Edits to a minibinder against a bacterial Rieske 2Fe-2S domain-containing protein

The starting design is a 94-residue minibinder that lays its single strand along a strand of a bacterial Rieske 2Fe-2S domain-containing protein and rests a helix against an adjoining surface. All structures and binding outcomes described here come from computation, not from experiment.

Target sequence: MGKSRENKRKPPREGRTITVGRAESVPVGRGATVKMKDGSEIALFNVGGQFHAIENFCPHKGYPIADSRLYGNIVECEHHGWRFDVRNGECYTKAGCSLERFDVAIEDGWIRITI

Starting design: GPGGIRFYVEFGLDAEDVKDDILEEAKEYVKENGLKPLTEKQIREVYDKFMDIVLAVNQYYEESGIPITEEVEEEVDEFYDEALEKLFEEALKQ

This is the structural model for those sequences.
Amino acid sequence: MGKSRENKRKPPREGRTITVGRAESVPVGRGATVKMKDGSEIALFNVGGQFHAIENFCPHKGYPIADSRLYGNIVECEHHGWRFDVRNGECYTKAGCSLERFDVAIEDGWIRITI
Amino acid sequence: GPGGIRFYVEFGLDAEDVKDDILEEAKEYVKENGLKPLTEKQIREVYDKFMDIVLAVNQYYEESGIPITEEVEEEVDEFYDEALEKLFEEALKQ
């Protein structure tokens, strides 16, 4: 599952900025799942009032990470303890297993993600 | 799933396209009814309320399990058109 992502890291997309939901719906220290039309998922995290977005997919076994424990900027997958920096998708557990990062902005209380 | 915060982008719209579409439809609504143009505040109010409706529609279809066919997409588009018209009416009555 996670092996298929090692060669598919994409540059940030510049085509679309979608409106996801209201920022107030995600308390500080919480993550949220963004389920896309094609079935893919983005994990969204509120860290100290700053929002970060990465793939909602732990490369190890494909488990979601949006609801996992968040320690500062580090999310730890609840199944096998893999750890990711939510700001950039960097995997601290295994080299080469980083997650795609998405630009996120808050505009007039709305969460906007650029895909 | 239960216990998590979830957003659904099933019928989500590109942010700039939604703003442009609302502005274009507002101009048409105003012209057809012989009204003054909507203010920036009124447009912002319509946008906020419309996006709340879109999010509710997204959640409804996700929770219901209703297959998203072309017919469903057309019905949702028609519903959005009607919702925007009502939102313009409400914004102009203020």
């Amino acid at each position: 599952m996670g092996k298929s992502r090692e060669n598919k890291r994409k540059p940030p997309r510049e085509g679309r900025t979608i409106t996801v939901g209201r920022a107030e719906s995600v308390p500080v220290g919480r993550g949220a799942t963004v389920k896309m039309k094609d079935g893919s998922e983005i994990a969204l995290f509120n860290v100290g009032g700053q929002f970060h977005a990465i793939e909602n997919f732990c490369p190890h076994k494909g488990y979601p990470i949006a609801d996992s424990r968040l320690y500062g900027n580090i999310v730890e997958c609840e199944h096998h303890g893999w750890r990711f920096d939510v700001r950039n998708g960097e995997c601290y557990t295994k080299a080469g297993c980083s997650l795609e990062r998405f630009d996120v902005a808050i505009e007039d209380g709305w969460i906007r993600i650029t895909i | 799933g239960p216990g998590g915060i979830r957003f659904y982008v099933e019928f989500g719209l590109d942010a700039e396209d939604v703003k442009d579409d609302i502005l274009e439809e507002a101009k048409e609504y105003v012209k057809e009814n012989g009204l003054k143009p909507l203010t920036e505040k009124q447009i912002r109010e319509v946008y906020d309320k419309f996006m709340d409706i879109v999010l509710a529609v997204n959640q409804y279809y996700e929770e219901s399990g209703i297959p998203i066919t072309e017919e469903v997409e057309e019905e949702v588009d028609e519903f959005y058109d009607e919702a925007l018209e009502k939102l313009f009416e409400e914004a102009l009555k203020q």

Binder residues I5, F7 and V9 form backbone hydrogen bonds with target T33 and K35, while their side chains cover a largely nonpolar patch. On the binder's second helix, Y47, D48, M51 and L55 gather around target W110. Salt bridges join binder R6, R44, D52, E62 and E73 to target E41, D108, R22, K35 and K37, respectively. Each candidate is compared with the parent sequence, meaning the best design up to that point.

The first candidate carries G3F, in a loop near the binder's N terminus where the glycine grazes target R30. The modelled interface deteriorates sharply. No reliable pose emerges, so the phenylalanine cannot be assigned contacts. The loop may need the flexibility or small size of glycine.

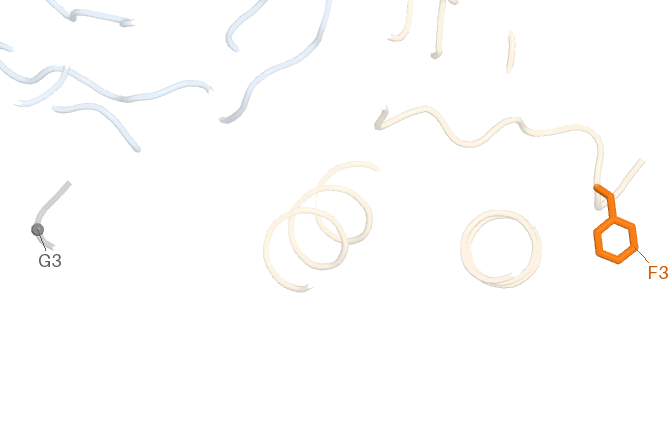
G3F is shown with the old side chain in gray and the new one in orange, and no target residue is near enough to be drawn in blue. Here and below, any dashes link polar atoms that lie close in one sampled model; the text goes by what most predictions agree on, which may be fewer bonds.

G12E changes a glycine in the loop after the binder's strand, in faint contact with target R16. The result is a large predicted loss. The glutamate lies against target K37, but the binder shifts: F7 leaves target I111, V9 leaves target M36, and A15 loses its backbone hydrogen bond to target T17. Glycine probably permits a loop shape that glutamate adopts poorly.

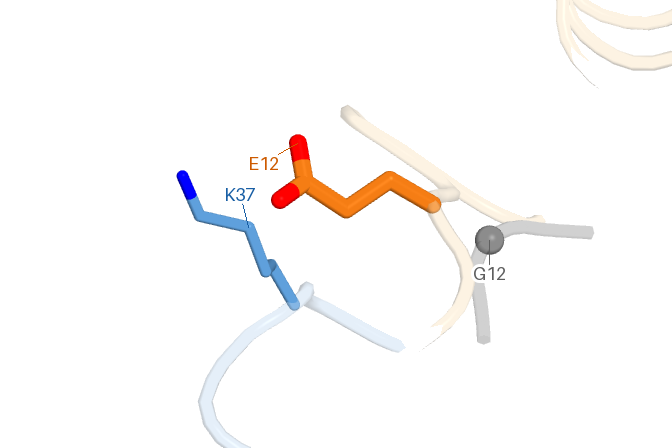
G12E is shown with target K37.

E10L replaces a glutamate just beyond the strand that only brushes target K37. Predicted affinity increases. The leucine packs against that lysine, plausibly covering the hydrocarbon part of its side chain, while binder E73 already offers a partner for the charge. E10L enters the parent sequence.

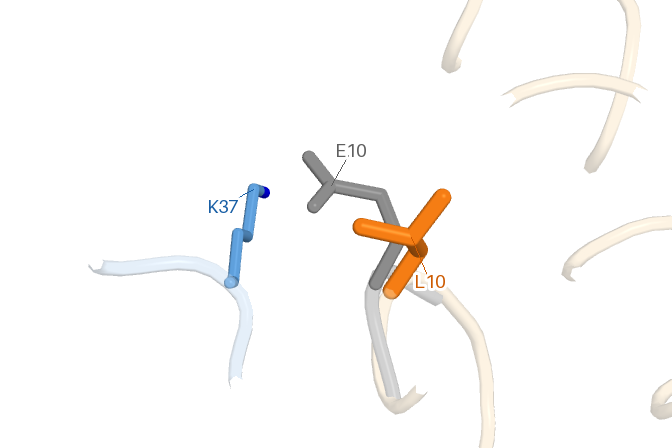
E10L is shown with target K37.

I68R alters a binder loop residue that makes marginal contact with the same target K37. The edit is predicted to be strongly deleterious, and the complex can no longer be modelled with confidence. A positive charge beside the lysine may be repulsive, or the isoleucine may support the binder's own fold.

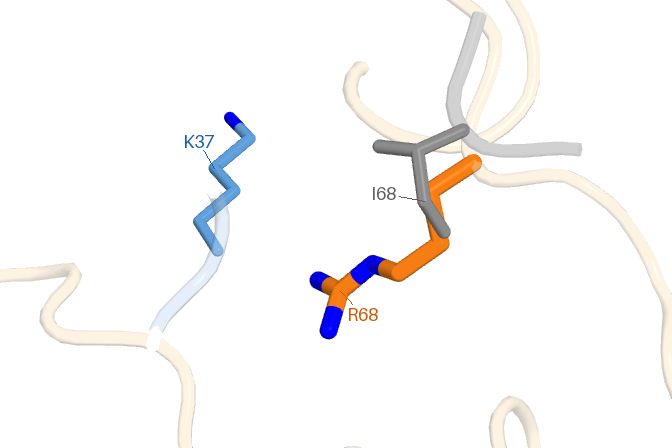
I68R is shown with target K37.

In the second helix, D48S shortens an aspartate that hydrogen bonds to target W110. Predicted affinity decreases steeply. The serine bonds to target R22 instead. The exchange suggests that the carboxylate has the reach and charge to accept a hydrogen bond from the tryptophan, and that a small hydroxyl is a poor substitute.

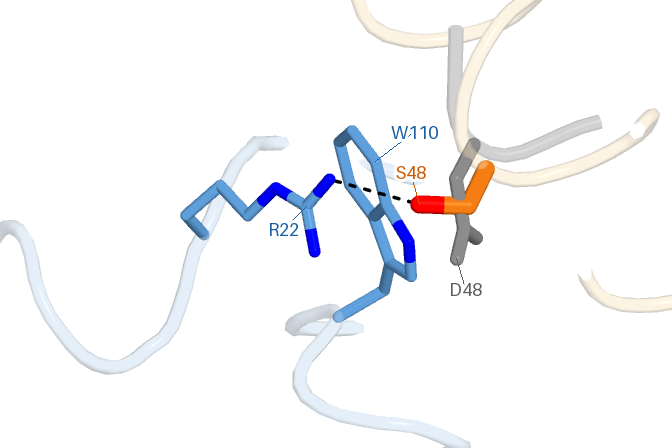
D48S is shown with target R22 and W110.

F7I edits the middle of the binder's strand, where the ring lies among target V20, G21, S25, V26, A32, V34 and I111. A large predicted loss follows. Isoleucine keeps the backbone hydrogen bonds but packs only against target V20 and V34. Binder I5 also loses target V26, and R6 loses its salt bridge. New contacts from binder V9 to target V20 and from binder K19 to target E107 do not compensate, probably because the smaller side chain leaves the pocket underfilled.

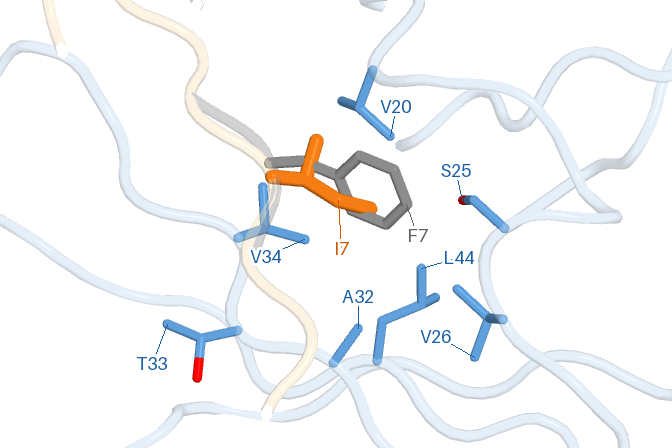
F7I is shown with target V20, S25, V26, A32, T33, V34 and L44.

D14S removes the charge from a loop aspartate that lightly touches target R16 and T17. The modelled interface deteriorates. Serine makes only glancing contacts along target residues E14 to T17. Even without a steady salt bridge, the aspartate may benefit from the nearby arginine's positive charge.

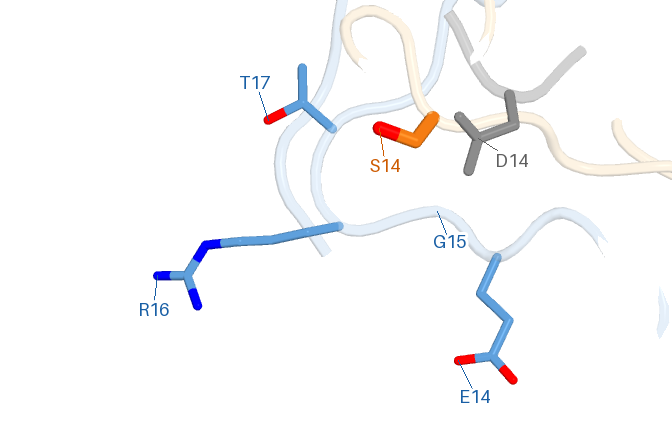
D14S is shown with target E14, G15, R16 and T17.

L55I exchanges a leucine of the second helix, packed against target G21 and W110, for its isomer. The edit is predicted to be beneficial. Isoleucine has the same partners, so the contacts do not explain the gain, although branching closer to the backbone may fit this surface more snugly. L55I joins E10L in the parent sequence.

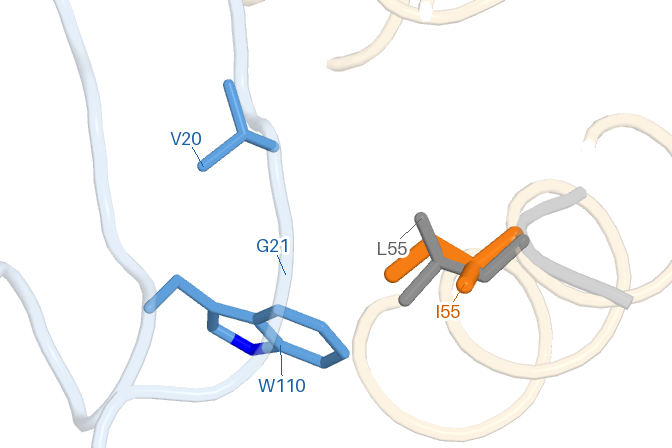
L55I is shown with target V20, G21 and W110.

The next candidate is L13A+I55E. Binder L13, in a loop, forms a backbone hydrogen bond with target T19, and I55 rests on target G21 and W110. Predicted affinity decreases greatly. The alanine loses that bond and merely grazes target I18, the glutamate scarcely reaches its neighbours, and binder D52 loses its salt bridge to target R22. Both edits remove hydrophobic bulk, and their effects cannot be separated.

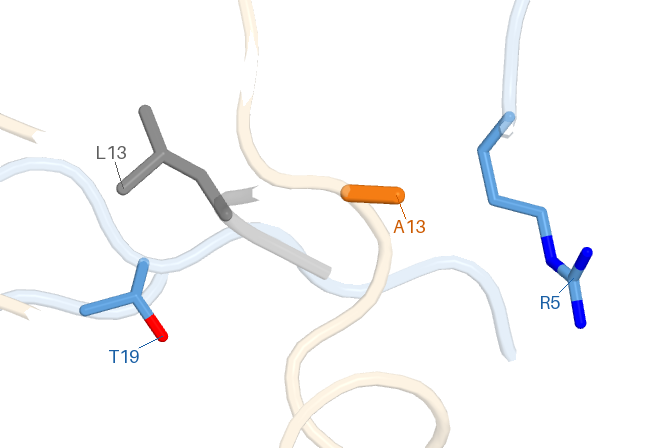
L13A is shown with target R5 and T19.

G4P+D48S combines an edit to a loop glycine, which skims target R30 and D67, with replacement of the aspartate bonded to target W110. The pair is predicted to be highly deleterious. Proline retains the same faint contacts, serine only brushes target R22 and W110, and binder I55 loses target G21. Since D48S alone already gives a large predicted loss, the result says little about the proline.

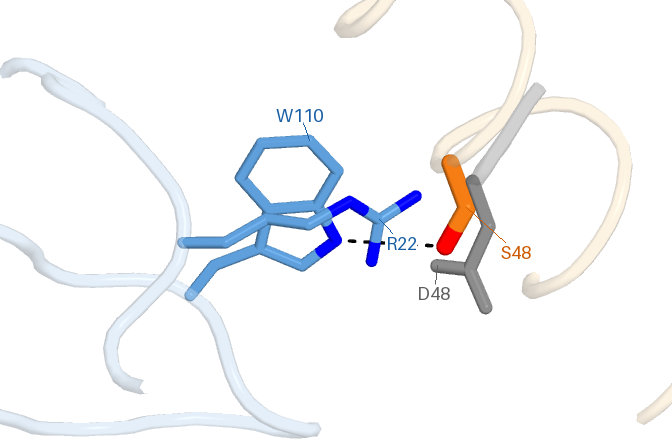
D48S is shown with target R22 and W110.

D20E+Q59R changes one residue in the binder's first helix and one in its second, neither in steady contact with the target. The modelled interface improves. E20 forms a salt bridge with target R13, whereas R59 finds no stable partner. Elsewhere, binder R44 gains a hydrogen bond to the backbone of target D108, and binder D48 packs against target W110. The gain may reflect better seating of the second helix and cannot be credited to either edit alone. Both are carried forward.

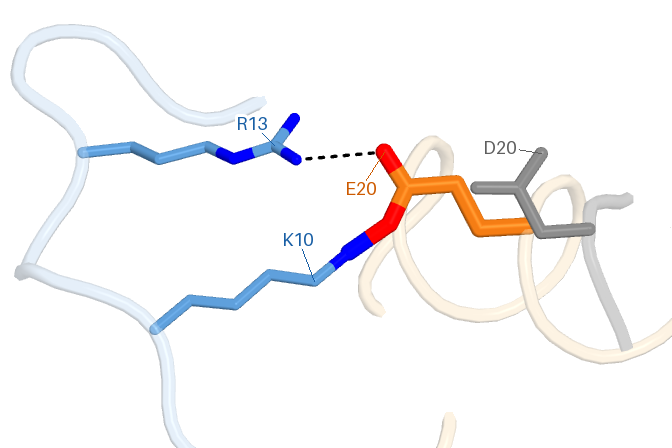
D20E is shown with target K10 and R13.

D14S+E16Q neutralizes binder acids that sit loosely against the target, D14 by target R16 and T17, and E16 by target R13. The predicted loss is large. Neither replacement keeps a steady contact. Binder L13 also loses its backbone bond to target T19, and binder A15 and D48 stop packing against target T17 and W110, respectively. Weaker attraction to this arginine-rich stretch is a plausible cause, though E16Q is not tested alone.

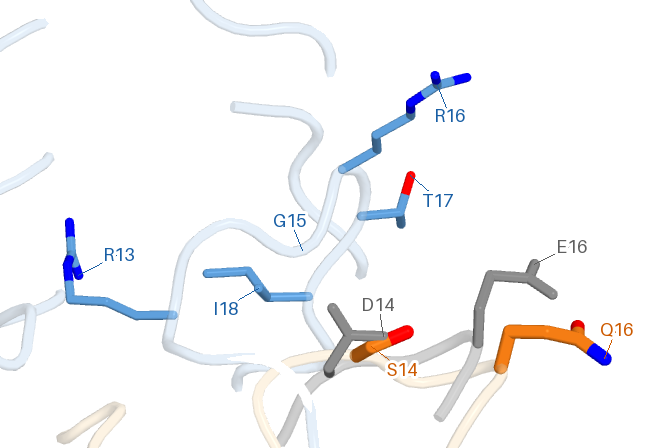
D14S+E16Q is shown with target R13, G15, R16, T17 and I18.

I55M puts a longer, unbranched side chain in place of the isoleucine that packs on target W110. Predicted affinity decreases. Methionine settles against target T19 and V20 instead, and binder D48 no longer packs on the tryptophan. This position appears to prefer a compact, branched hydrophobic residue that stays against the ring.

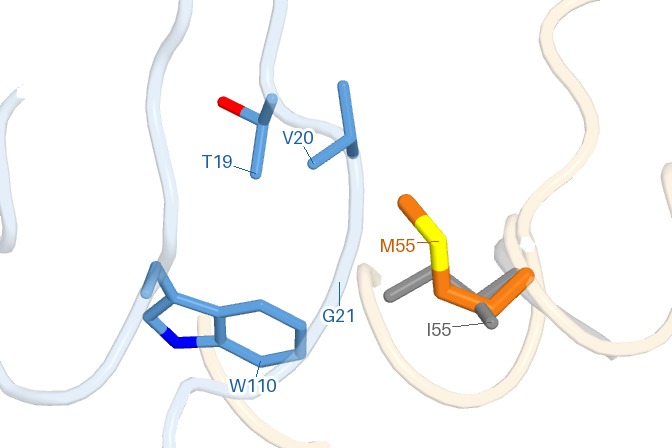
I55M is shown with target T19, V20, G21 and W110.

D77T, in the binder's third helix, replaces an aspartate that forms a salt bridge with target R5. The modelled interface deteriorates severely, leaving no dependable pose. Loss of the charge pair may contribute, as may threonine's weak preference for helices, but there are no contacts to confirm either explanation.

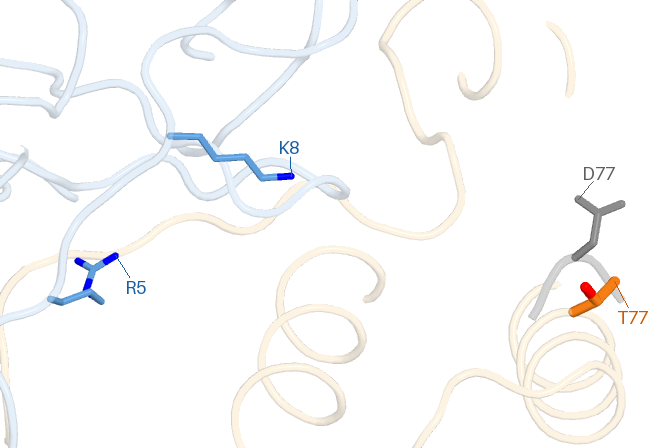
D77T is shown with target R5 and K8.

E28W places a bulky aromatic residue in the first helix, where the glutamate makes passing contact with target M1. The edit is predicted to be neutral. The tryptophan finds no lasting partner, probably because the target's N terminus offers no defined pocket. The parent sequence keeps E28.

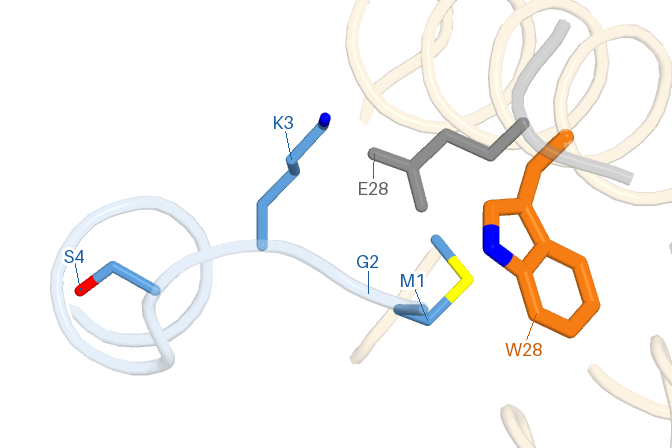
E28W is shown with target M1, G2, K3 and S4.

V9W enlarges a strand valine that packs against target I18 and M36 and makes backbone hydrogen bonds with target K35 and K37. The outcome is a predicted loss. Tryptophan preserves these contacts, and binder D14 gains packing and a salt bridge with target R16. However, binder L10 leaves target K37 and binder L13 loses its bond to target T19, suggesting that the ring is accommodated at the expense of the following loop.

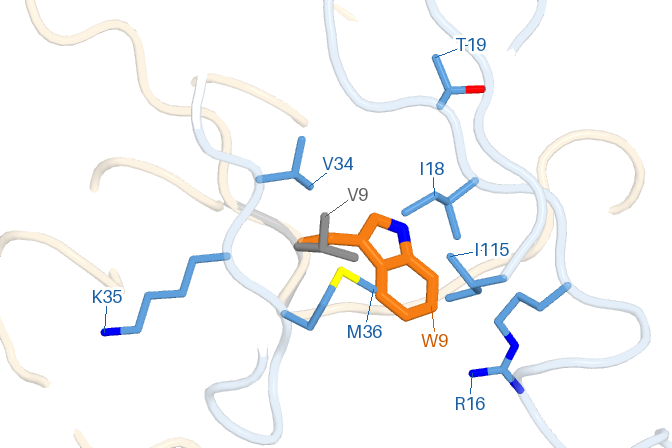
V9W is shown with target R16, I18, T19, V34, K35, M36 and I115.

Y47V replaces a tyrosine of the second helix that packs against target W110 and hydrogen bonds to target R112. Predicted affinity decreases markedly, and the model gives no trustworthy placement of the binder. Valine has neither the aromatic face nor the hydroxyl, so it probably cannot sustain either interaction.

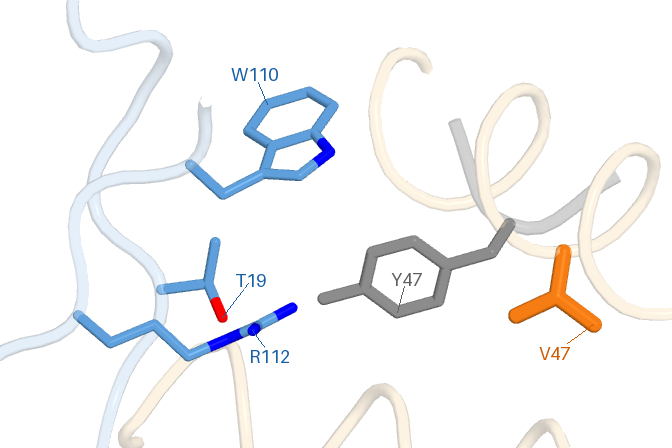
Y47V is shown with target T19, W110 and R112.

E20Q swaps the binder glutamate paired with target R13 for its uncharged amide. The modelled interface is essentially unchanged. Glutamine has no steady contact, while binder D14 gains a salt bridge with target R16. The new pair may offset the lost one, or the bridge at position 20 may contribute little. The parent sequence keeps E20.

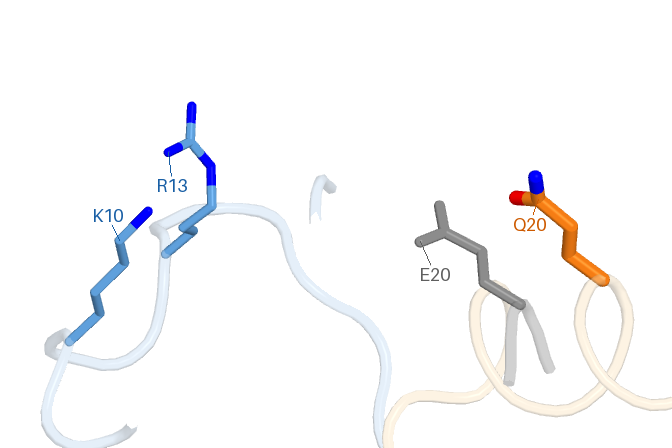
E20Q is shown with target K10 and R13.

The best design overall carries E10L+D20E+L55I+Q59R. Its interface is modelled with confidence and represents a large predicted gain over the starting design.

Final design: GPGGIRFYVLFGLDAEDVKEDILEEAKEYVKENGLKPLTEKQIREVYDKFMDIVIAVNRYYEESGIPITEEVEEEVDEFYDEALEKLFEEALKQ

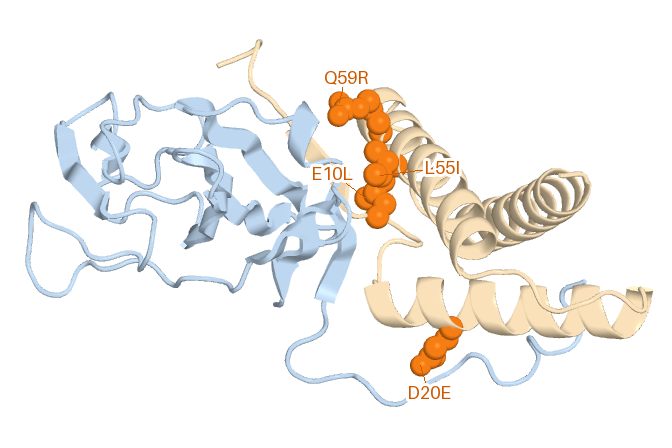
The final complex is shown with the target in pale blue, the binder in pale orange, and the side chains that differ from the start as orange spheres.

The predictions favor a binder that pairs its strand with target T33 to K37 and holds a helix against target W110. On the strand, they favor a large aromatic residue at binder position 7 to fill the pocket around target V20, V26 and V34, and a small hydrophobic one at position 9 against target I18 and M36. Leucine at position 10 is preferred to glutamate beside target K37. Around target W110, the favored binder residues are tyrosine at 47, which also reaches target R112, aspartate at 48 and a branched hydrophobic residue at 55, with isoleucine the best of those tried.

The predictions also favor keeping acids at binder positions 14 and 77, near target R16 and R5, whereas the charge at position 20 appears dispensable and added bulk at 28 brings no benefit. They argue against replacing the binder's loop glycines 3 and 12 with large residues, placing arginine at 68 near target K37, enlarging position 9, or shrinking the side chains at 7, 47 and 48.